# What makes a minibinder better against TetR from Pseudonocardia

The target is the regulatory protein TetR from Pseudonocardia, possibly just one domain of it. Proteins of the TetR family are typically transcriptional repressors that let go of DNA when they bind a small molecule. The binder is a 63-residue minibinder. No experimental measurements were used: the structures and the binding effects are all computational predictions, and whether any of these designs really binds is unknown.

Target sequence: MRRRVAAALGTGAASLYRYVSTRDDLLDLMADQALGAFVPTPDSGDRRAELVADHLQVLRRLRQRPCLIEVVRSRPASGPNGTTTVENTLARMAGHPAPGSRKMEVVGTLFGRIRTYAASECPGSGILDDDFLAGMLPEHT

Starting binder sequence: MLLLRVYREVFGPEAADAYRRFLRFRDRPPRRPYFFRVRGPGYEFEFRLFPDGNYLIRGRFRR

In silico complex, binder last:
Amino acid sequence: MRRRVAAALGTGAASLYRYVSTRDDLLDLMADQALGAFVPTPDSGDRRAELVADHLQVLRRLRQRPCLIEVVRSRPASGPNGTTTVENTLARMAGHPAPGSRKMEVVGTLFGRIRTYAASECPGSGILDDDFLAGMLPEHT
Amino acid sequence: MLLLRVYREVFGPEAADAYRRFLRFRDRPPRRPYFFRVRGPGYEFEFRLFPDGNYLIRGRFRR
């Protein structure tokens, strides 16, 4: 158990980032690793609920890694996990008539709220709810 | 792909071309770290690609 923790902090991190020569690149990649691989929640037929569920899992993963929260809050770069999360979030909105720029505003706001609440110790259970999304991405039926 | 269209729609063709170049290296990582930038009205994007398949995209925006 303790050997795996030491490996994650030393050998494992070094193995994952051996081609990285700057501190900023290392910290940005560590922040992306803390975001974690995006795993879409099952389709339910409710686009807003799907978006909420997807991003609540991201928030939960970030809170399980408190040593990386400050790194995530202060780093603006997007690595593979962040980019894949954006792509999958856009895919859930593909059928909505809103333009791509509006959909990107939804993405930006969701990530902004996650970063804010992950960095705070306040209960964040209401940061991603259906009323917020309804205001930003109204139903079109 | 939706992100390529967003880059073109929001930032213009030079940004879209840069993102398309990034996608080629995402599919086939470079043998050495490879970095490039695109700059235009009110924006700069930097793409940093690594041989292990990792990468970073940084954006800077001005009014």
């Amino acid at each position: 158990m303790r050997r795996r923790v030491a490996a994650a902090l030393g050998t494992g991190a070094a193995s994952l980032y051996r081609y990285v020569s700057t501190r900023d690149d290392l910290l940005d990649l560590m922040a992306d690793q803390a975001l974690g691989a995006f795993v879409p929640t099952p389709d339910s037929g409710d686009r807003r609920a799907e978006l909420v569920a997807d991003h609540l899992q991201v928030l939960r993963r970030l809170r399980q890694r408190p040593c990386l929260i400050e790194v995530v809050r202060s780093r603006p770069a997007s690595g593979p996990n962040g980019t894949t999360t954006v792509e999958n979030t856009l895919a859930r909105m593909a059928g909505h008539p809103a333009p791509g720029s509006r959909k990107m505003e939804v993405v930006g706001t969701l990530f902004g709220r996650i970063r804010t609440y992950a960095a705070s110790e306040c209960p964040g259970s209401g940061i991603l709810d259906d009323d917020f999304l309804a205001g930003m991405l109204p139903e079109h039926t | 792909m939706l992100l390529l269209r967003v880059y073109r729609e929001v930032f213009g063709p030079e940004a879209a071309d840069a993102y398309r170049r990034f996608l080629r290296f995402r599919d086939r990582p470079p043998r050495r770290p490879y970095f490039f930038r695109v700059r235009g009205p009110g924006y700069e994007f930097e793409f940093r690609l690594f041989p292990d398949g990792n990468y970073l995209i940084r954006g800077r925006f001005r009014r």

The site on the target is built mostly from helices, with a few loop residues. One part is acidic (Asp24, Asp25 and Asp28) and sits beside the greasy Leu29 and the loop residues Tyr19 and Val20. Another runs through Ser78, Gly79, Pro80 and Thr83. A third, around Val86, Glu87, Leu90 and Ala91, faces the binder's first helix.

In the starting model, binder residues Leu2, Leu3, Val6 and Val10 lined that helix contact. Phe50, Tyr55, Leu56 and Arg58, on the binder's strands, covered the rest. Each mutant below was compared with the running best, which at first was this starting design.

## 1. L56H

The thing to know about L56H is that it was predicted to weaken the interaction with the target, by a plain margin. Leu56 sits on the binder's third strand, where it packed against target Asp25, Asp28 and Leu29. His56 kept only Asp28, and nearby Phe50 lost its contacts with Val20 and Asp25. My inference is that the more polar His suited the spot beside Leu29 less well. Leu56 stayed in the running best.

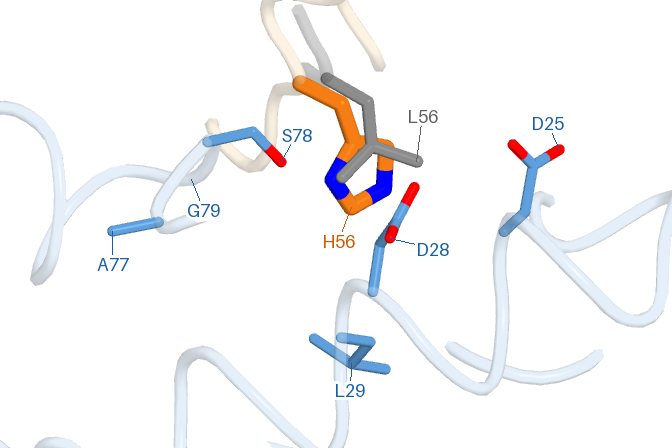
Close-up of L56H, with target residues Asp25, Asp28 and Leu29 among those drawn. Each close-up shows one of several predicted models, with close polar atoms joined by dashes; a bond that most other predictions lack is treated as absent in the text.

## 2. Y55M

When Y55M was introduced into the running best, predicted binding to the target was weakened by a large margin. Tyr55, also on the third strand, had lain against target Gly79, Pro80 and Thr83. The model couldn't place the Met55 mutant with any confidence, so there are no new contacts to read. Met is greasy but has no aromatic ring, which may be what was missed. Tyr55 was retained.

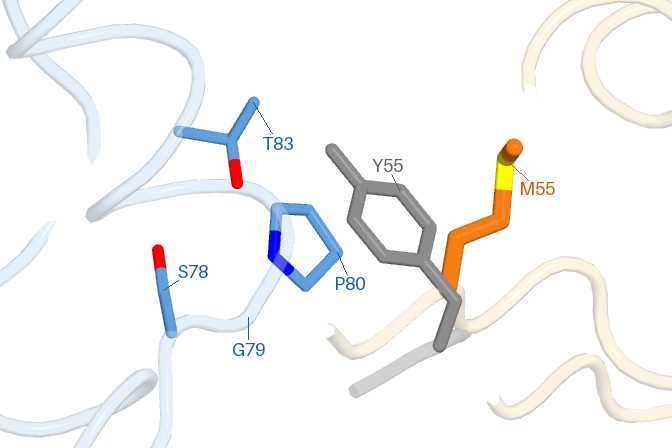
Close-up of Y55M, laid onto the earlier design's pose, with target residues Ser78, Gly79, Pro80 and Thr83.

## 3. L56A

My guess, going by the predictions, is that L56A weakens binding, and heavily. This change cut Leu56 back to a small Ala, and the model gave no trustworthy placement for the mutant. Leu56 had been touching target Asp25, Asp28 and Leu29, and Ala probably has too little greasy surface to replace it. The running best was unchanged.

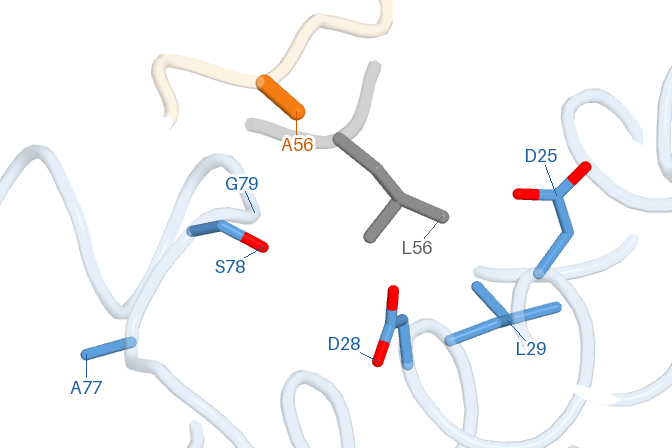
Close-up of L56A, with target residues Asp25, Asp28 and Leu29 among those drawn.

## 4. R58E

The R58E substitution reduced predicted affinity for the target by a large margin. Arg58, on the third strand, made salt bridges with target Asp25 and Asp28 and rested on Ala77, despite having the like-charged Arg75 close by. The Glu58 mutant had no reliable pose. The likely reason is charge: Glu puts a negative group where the target is already negative. Arg58 stayed.

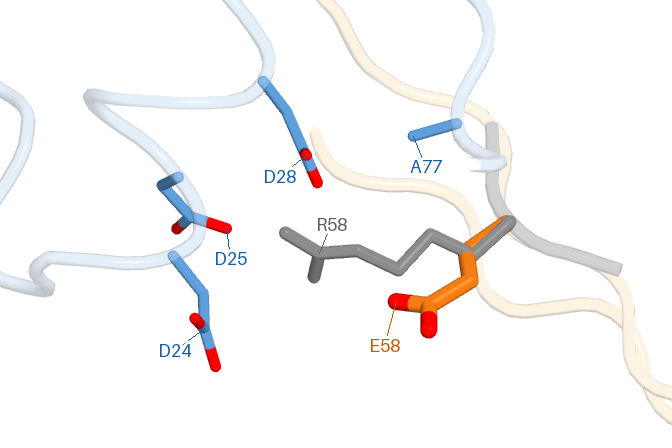
Close-up of R58E, laid onto the earlier design's pose, with target residues Asp24, Asp25, Asp28 and Ala77.

## 5. F50L and L56R

The predicted affinity conferred by F50L plus L56R trailed that of the running best by a long way. Phe50, on the second strand, had packed on target Tyr19, Val20, Asp25 and Leu29, next to Leu56 on Asp25, Asp28 and Leu29. The model found no dependable pose for the double mutant. With both residues altered at once, this result can't say which change did the damage. Neither was carried forward.

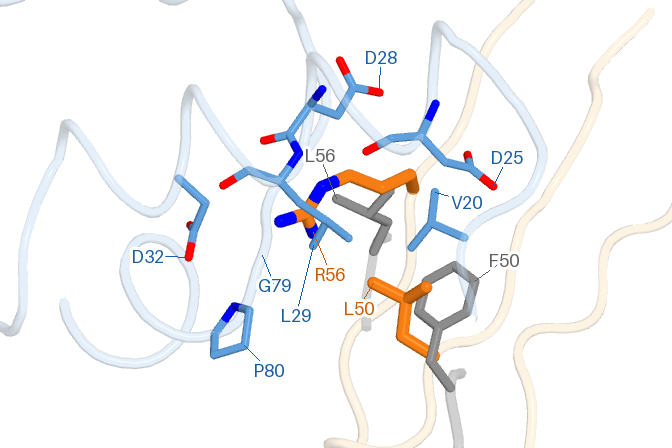
Close-up of L56R and F50L, laid onto the earlier design's pose, with target residues Val20, Asp25, Asp28 and Leu29 among those drawn.

## 6. D52P

The thing to know about D52P is that it was predicted to leave the interaction with the target essentially alone. Asp52 is a loop residue that touched target Tyr19. Pro52 held no lasting contact of its own, and Phe50 lost Tyr19 too, but binder Pro33 picked it up. That swap may be why little changed overall. The running best kept Asp52.

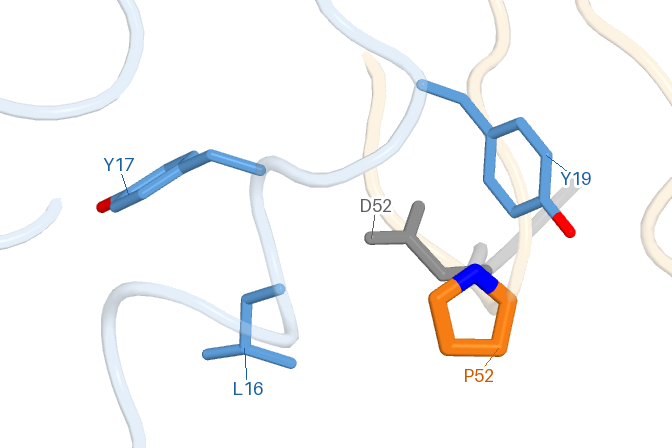
Close-up of D52P, with target residues Leu16, Tyr17 and Tyr19.

## 7. R58W

When R58W was introduced into the running best, predicted binding was left about the same. This is the position where Glu did so badly. Trp58 gave up the salt bridges to target Asp25 and Asp28 and made no stable contact in their place, while binder Val10 gained Gly100 and Phe50 lost Tyr19. Taken with R58E, this suggests that a negative charge here hurts more than simply losing the positive one. Arg58 remained.

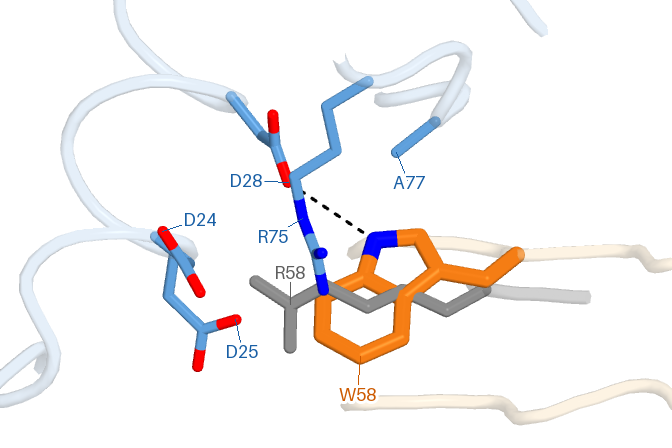
Close-up of R58W, with target residues Asp24, Asp25, Asp28, Arg75 and Ala77.

## 8. Y55D

My guess from the model is that Y55D weakens binding, by a plain margin. Asp55 held on to target Pro80 but lost Gly79 and Thr83. Around it, Phe50 let go of Leu29, while Arg58 gained a hydrogen bond to the backbone of Asp24. A small, charged side chain is probably a poor stand-in for an aromatic one against Pro80. Tyr55 was kept.

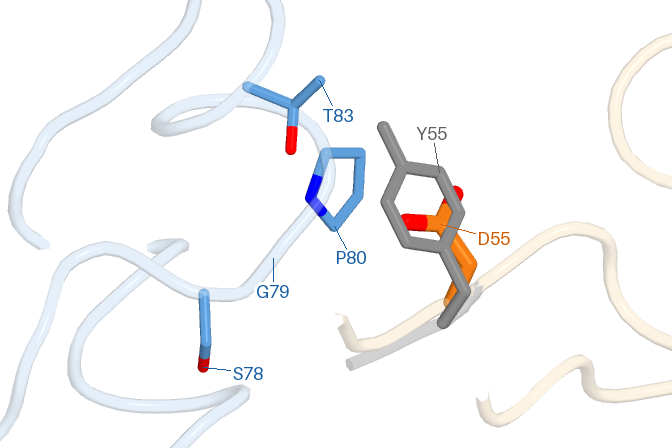
Close-up of Y55D, with target residues Ser78, Gly79, Pro80 and Thr83.

## 9. F50L

The F50L substitution, this time alone, reduced predicted affinity for the target by a large margin. Phe50 had covered target Tyr19, Val20, Asp25 and Leu29, and the Leu50 mutant couldn't be placed confidently. Leu is greasy too, so the smaller size and the missing ring are the likely problem. It also means that F50L was enough by itself to sink the earlier pair, leaving L56R unjudged. Phe50 stayed.

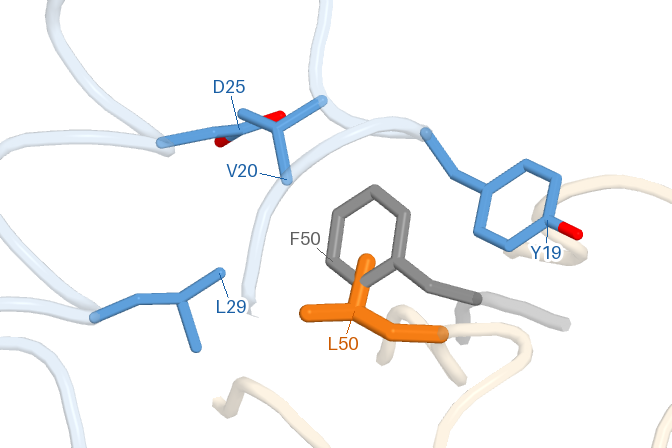
Close-up of F50L, laid onto the earlier design's pose, with target residues Tyr19, Val20, Asp25 and Leu29.

## 10. Y55F

The predicted affinity conferred by Y55F about equaled that of the running best. Phe55 touched the same three target residues as Tyr55: Gly79, Pro80 and Thr83. The only difference between the two side chains is Tyr's hydroxyl, so that group seems to matter little here, whereas the ring was preserved. On its own, the change was not carried forward.

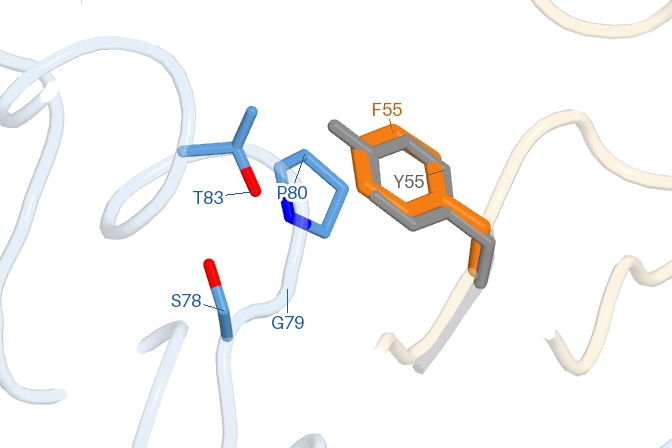
Close-up of Y55F, with target residues Ser78, Gly79, Pro80 and Thr83.

## 11. Y55T

The thing to know about Y55T is that it was predicted to weaken the interaction with the target severely. Thr55 keeps a hydroxyl but has no ring, and the model had no firm pose for the mutant. Set beside Y55F, this points to the ring as the useful part of Tyr55. The running best still had Tyr there.

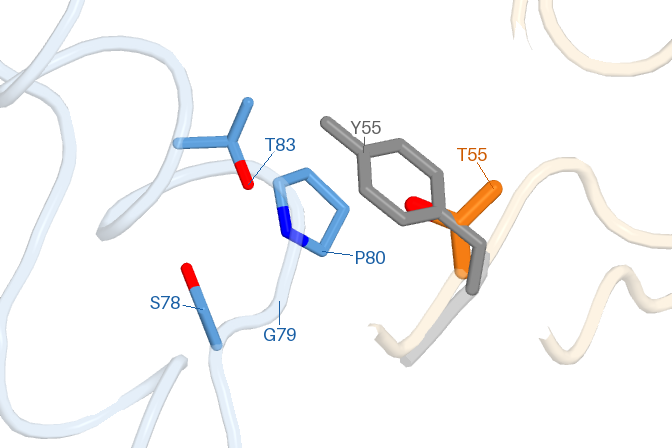
Close-up of Y55T, laid onto the earlier design's pose, with target residues Ser78, Gly79, Pro80 and Thr83.

## 12. R26A and P33N

When R26A and P33N were introduced together into the running best, predicted binding was weakened by a large margin. Arg26, on the second helix, formed a salt bridge with target Glu87, which Ala can't do. Pro33, in a loop, made only marginal contact with Tyr19. The lost charge pairing is a reasonable suspect, but the changes were never separated and the mutant had no confident placement. Both were dropped.

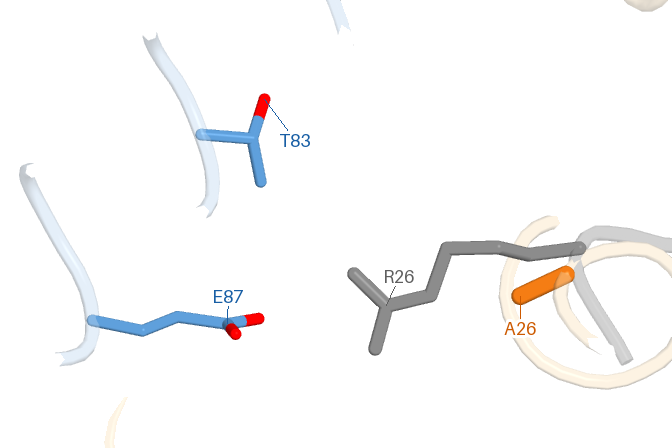
Close-up of R26A, laid onto the earlier design's pose, with target residues Thr83 and Glu87.

## 13. Y55P

My guess, based on the prediction, is that Y55P weakens binding, again by a lot. Pro55 lacks the aromatic ring that had rested on target Gly79, Pro80 and Thr83. Pro also tends to disrupt strands, and position 55 is on one. The model offered no reliable pose, so the two effects can't be told apart. Tyr55 remained.

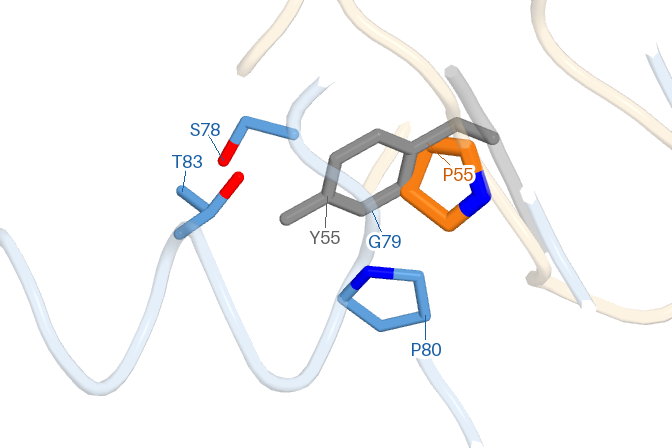
Close-up of Y55P, with target residues Ser78, Gly79, Pro80 and Thr83.

## 14. M1S and Y55F

The M1S plus Y55F substitution enhanced predicted affinity for the target by a plain margin. Phe55 again matched Tyr55's contacts with Gly79, Pro80 and Thr83. Met1, at the start of the chain, had only grazed target Glu87, and Ser1 showed no lasting contact. Since Y55F alone was about neutral, M1S or the combination probably matters, but the contacts don't show how. Both changes joined the running best.

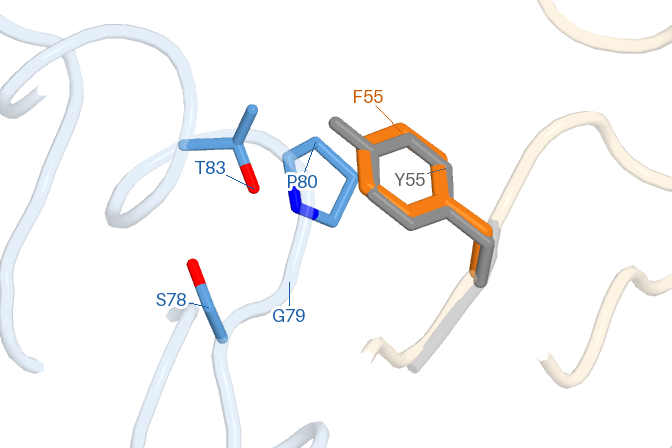
Close-up of Y55F, with target residues Ser78, Gly79, Pro80 and Thr83.

## 15. L2W

The predicted affinity conferred by L2W exceeded that of the running best, which now carried Ser1 and Phe55, by a plain margin. Leu2, on the first helix, had packed on target Leu90 and Ala91. Trp2 kept both and added Ala94, and the backbones of Trp2 and Leu3 each gained a hydrogen bond to Glu87. Arg26 lost its salt bridge with Glu87 in the process. The larger greasy surface of Trp likely outweighed that. L2W was carried forward.

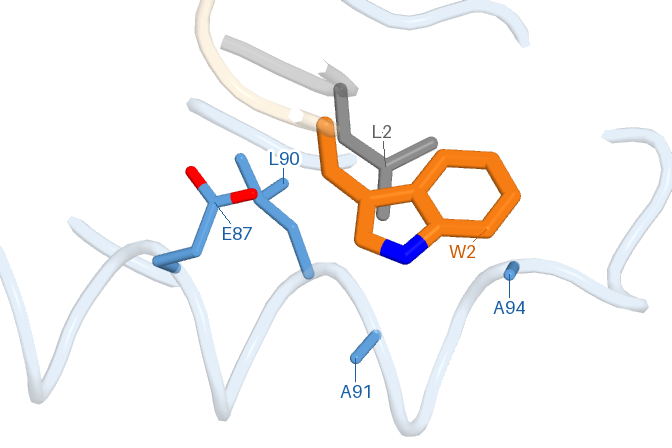
Close-up of L2W, with target residues Glu87, Leu90, Ala91 and Ala94.

## 16. S1Y and N54M

The thing to know about S1Y plus N54M is that the pair was predicted to weaken the interaction with the target by a large margin. Ser1 had been hydrogen bonding to target Glu87, and Tyr1 still did so through its backbone. Met54, on the third strand, stayed on Leu29 as Asn54 had. Leu3 lost its packing on Glu87, and Arg58 ended up near the like-charged Arg75. Those shifts look too small to explain the drop, and the two changes weren't separated. Ser1 and Asn54 stayed.

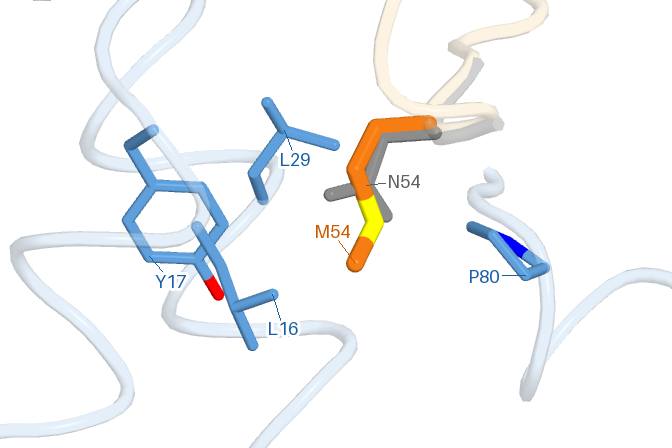
Close-up of N54M, with target residues Leu16, Tyr17, Leu29 and Pro80.

## 17. F25L and E46S

When F25L and E46S were introduced into the running best, predicted binding was left essentially unchanged. Phe25, on the second helix, and Glu46, on the second strand, had no lasting contact with the target before or after. Arg48 and Phe50 did lose packing on Asp25, with little apparent cost. Neither change was adopted.

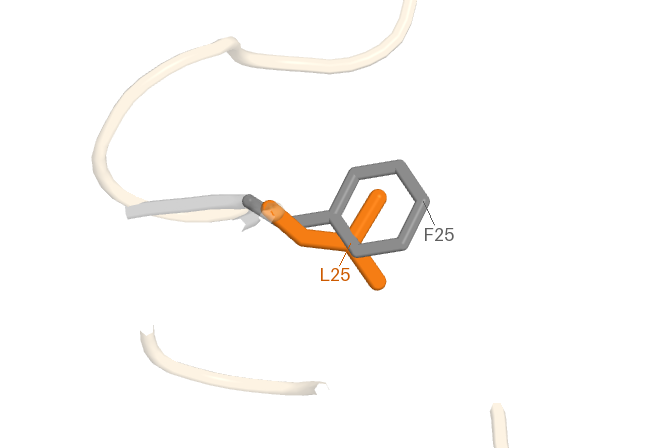
Close-up of F25L, with no target residue close enough to be drawn.

The overall best was therefore the starting design plus M1S, L2W and Y55F, predicted to bind better than the start.

Final binder sequence: SWLLRVYREVFGPEAADAYRRFLRFRDRPPRRPYFFRVRGPGYEFEFRLFPDGNFLIRGRFRR

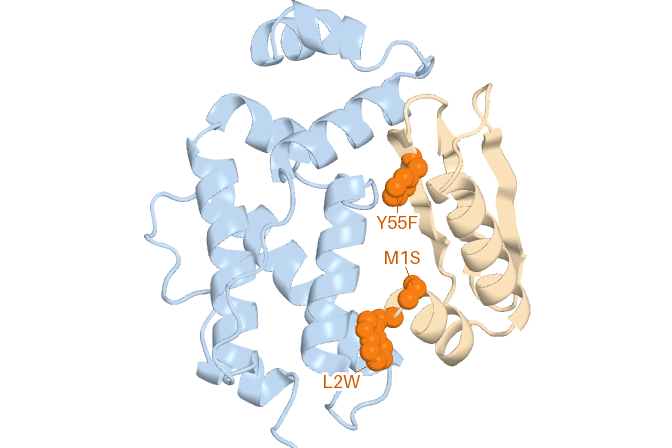
The whole final complex, with the target in pale blue, the binder in pale orange and the side chains that differ from the start as orange spheres.

## What this target wants from a binder

The predictions favor aromatic side chains at binder positions 50 and 55. Phe50 covers Tyr19, Val20, Asp25 and Leu29, and Leu was a poor replacement. At 55, Tyr and Phe were interchangeable against Gly79, Pro80 and Thr83, while Met, Thr, Pro and Asp all lost out.

Position 56 favors Leu beside Leu29: His was worse and Ala much worse, while Arg was never tested fairly. At 58, facing the target's acidic residues, avoid a negative charge. Arg makes salt bridges there, but Trp did about as well, so the positive charge looks helpful at most, not essential.

On the first helix, a large aromatic at position 2 is favored over Leu against Leu90, Ala91 and Ala94. Ser at position 1 came with a gain, though only alongside Y55F, and Tyr1 with Met54 did badly for reasons left unresolved. Arg26 is probably worth keeping near Glu87 and Thr84, with the caveat that it was only altered together with Pro33. Position 52 tolerated Pro, and positions 25 and 46, away from the target, tolerated being changed together.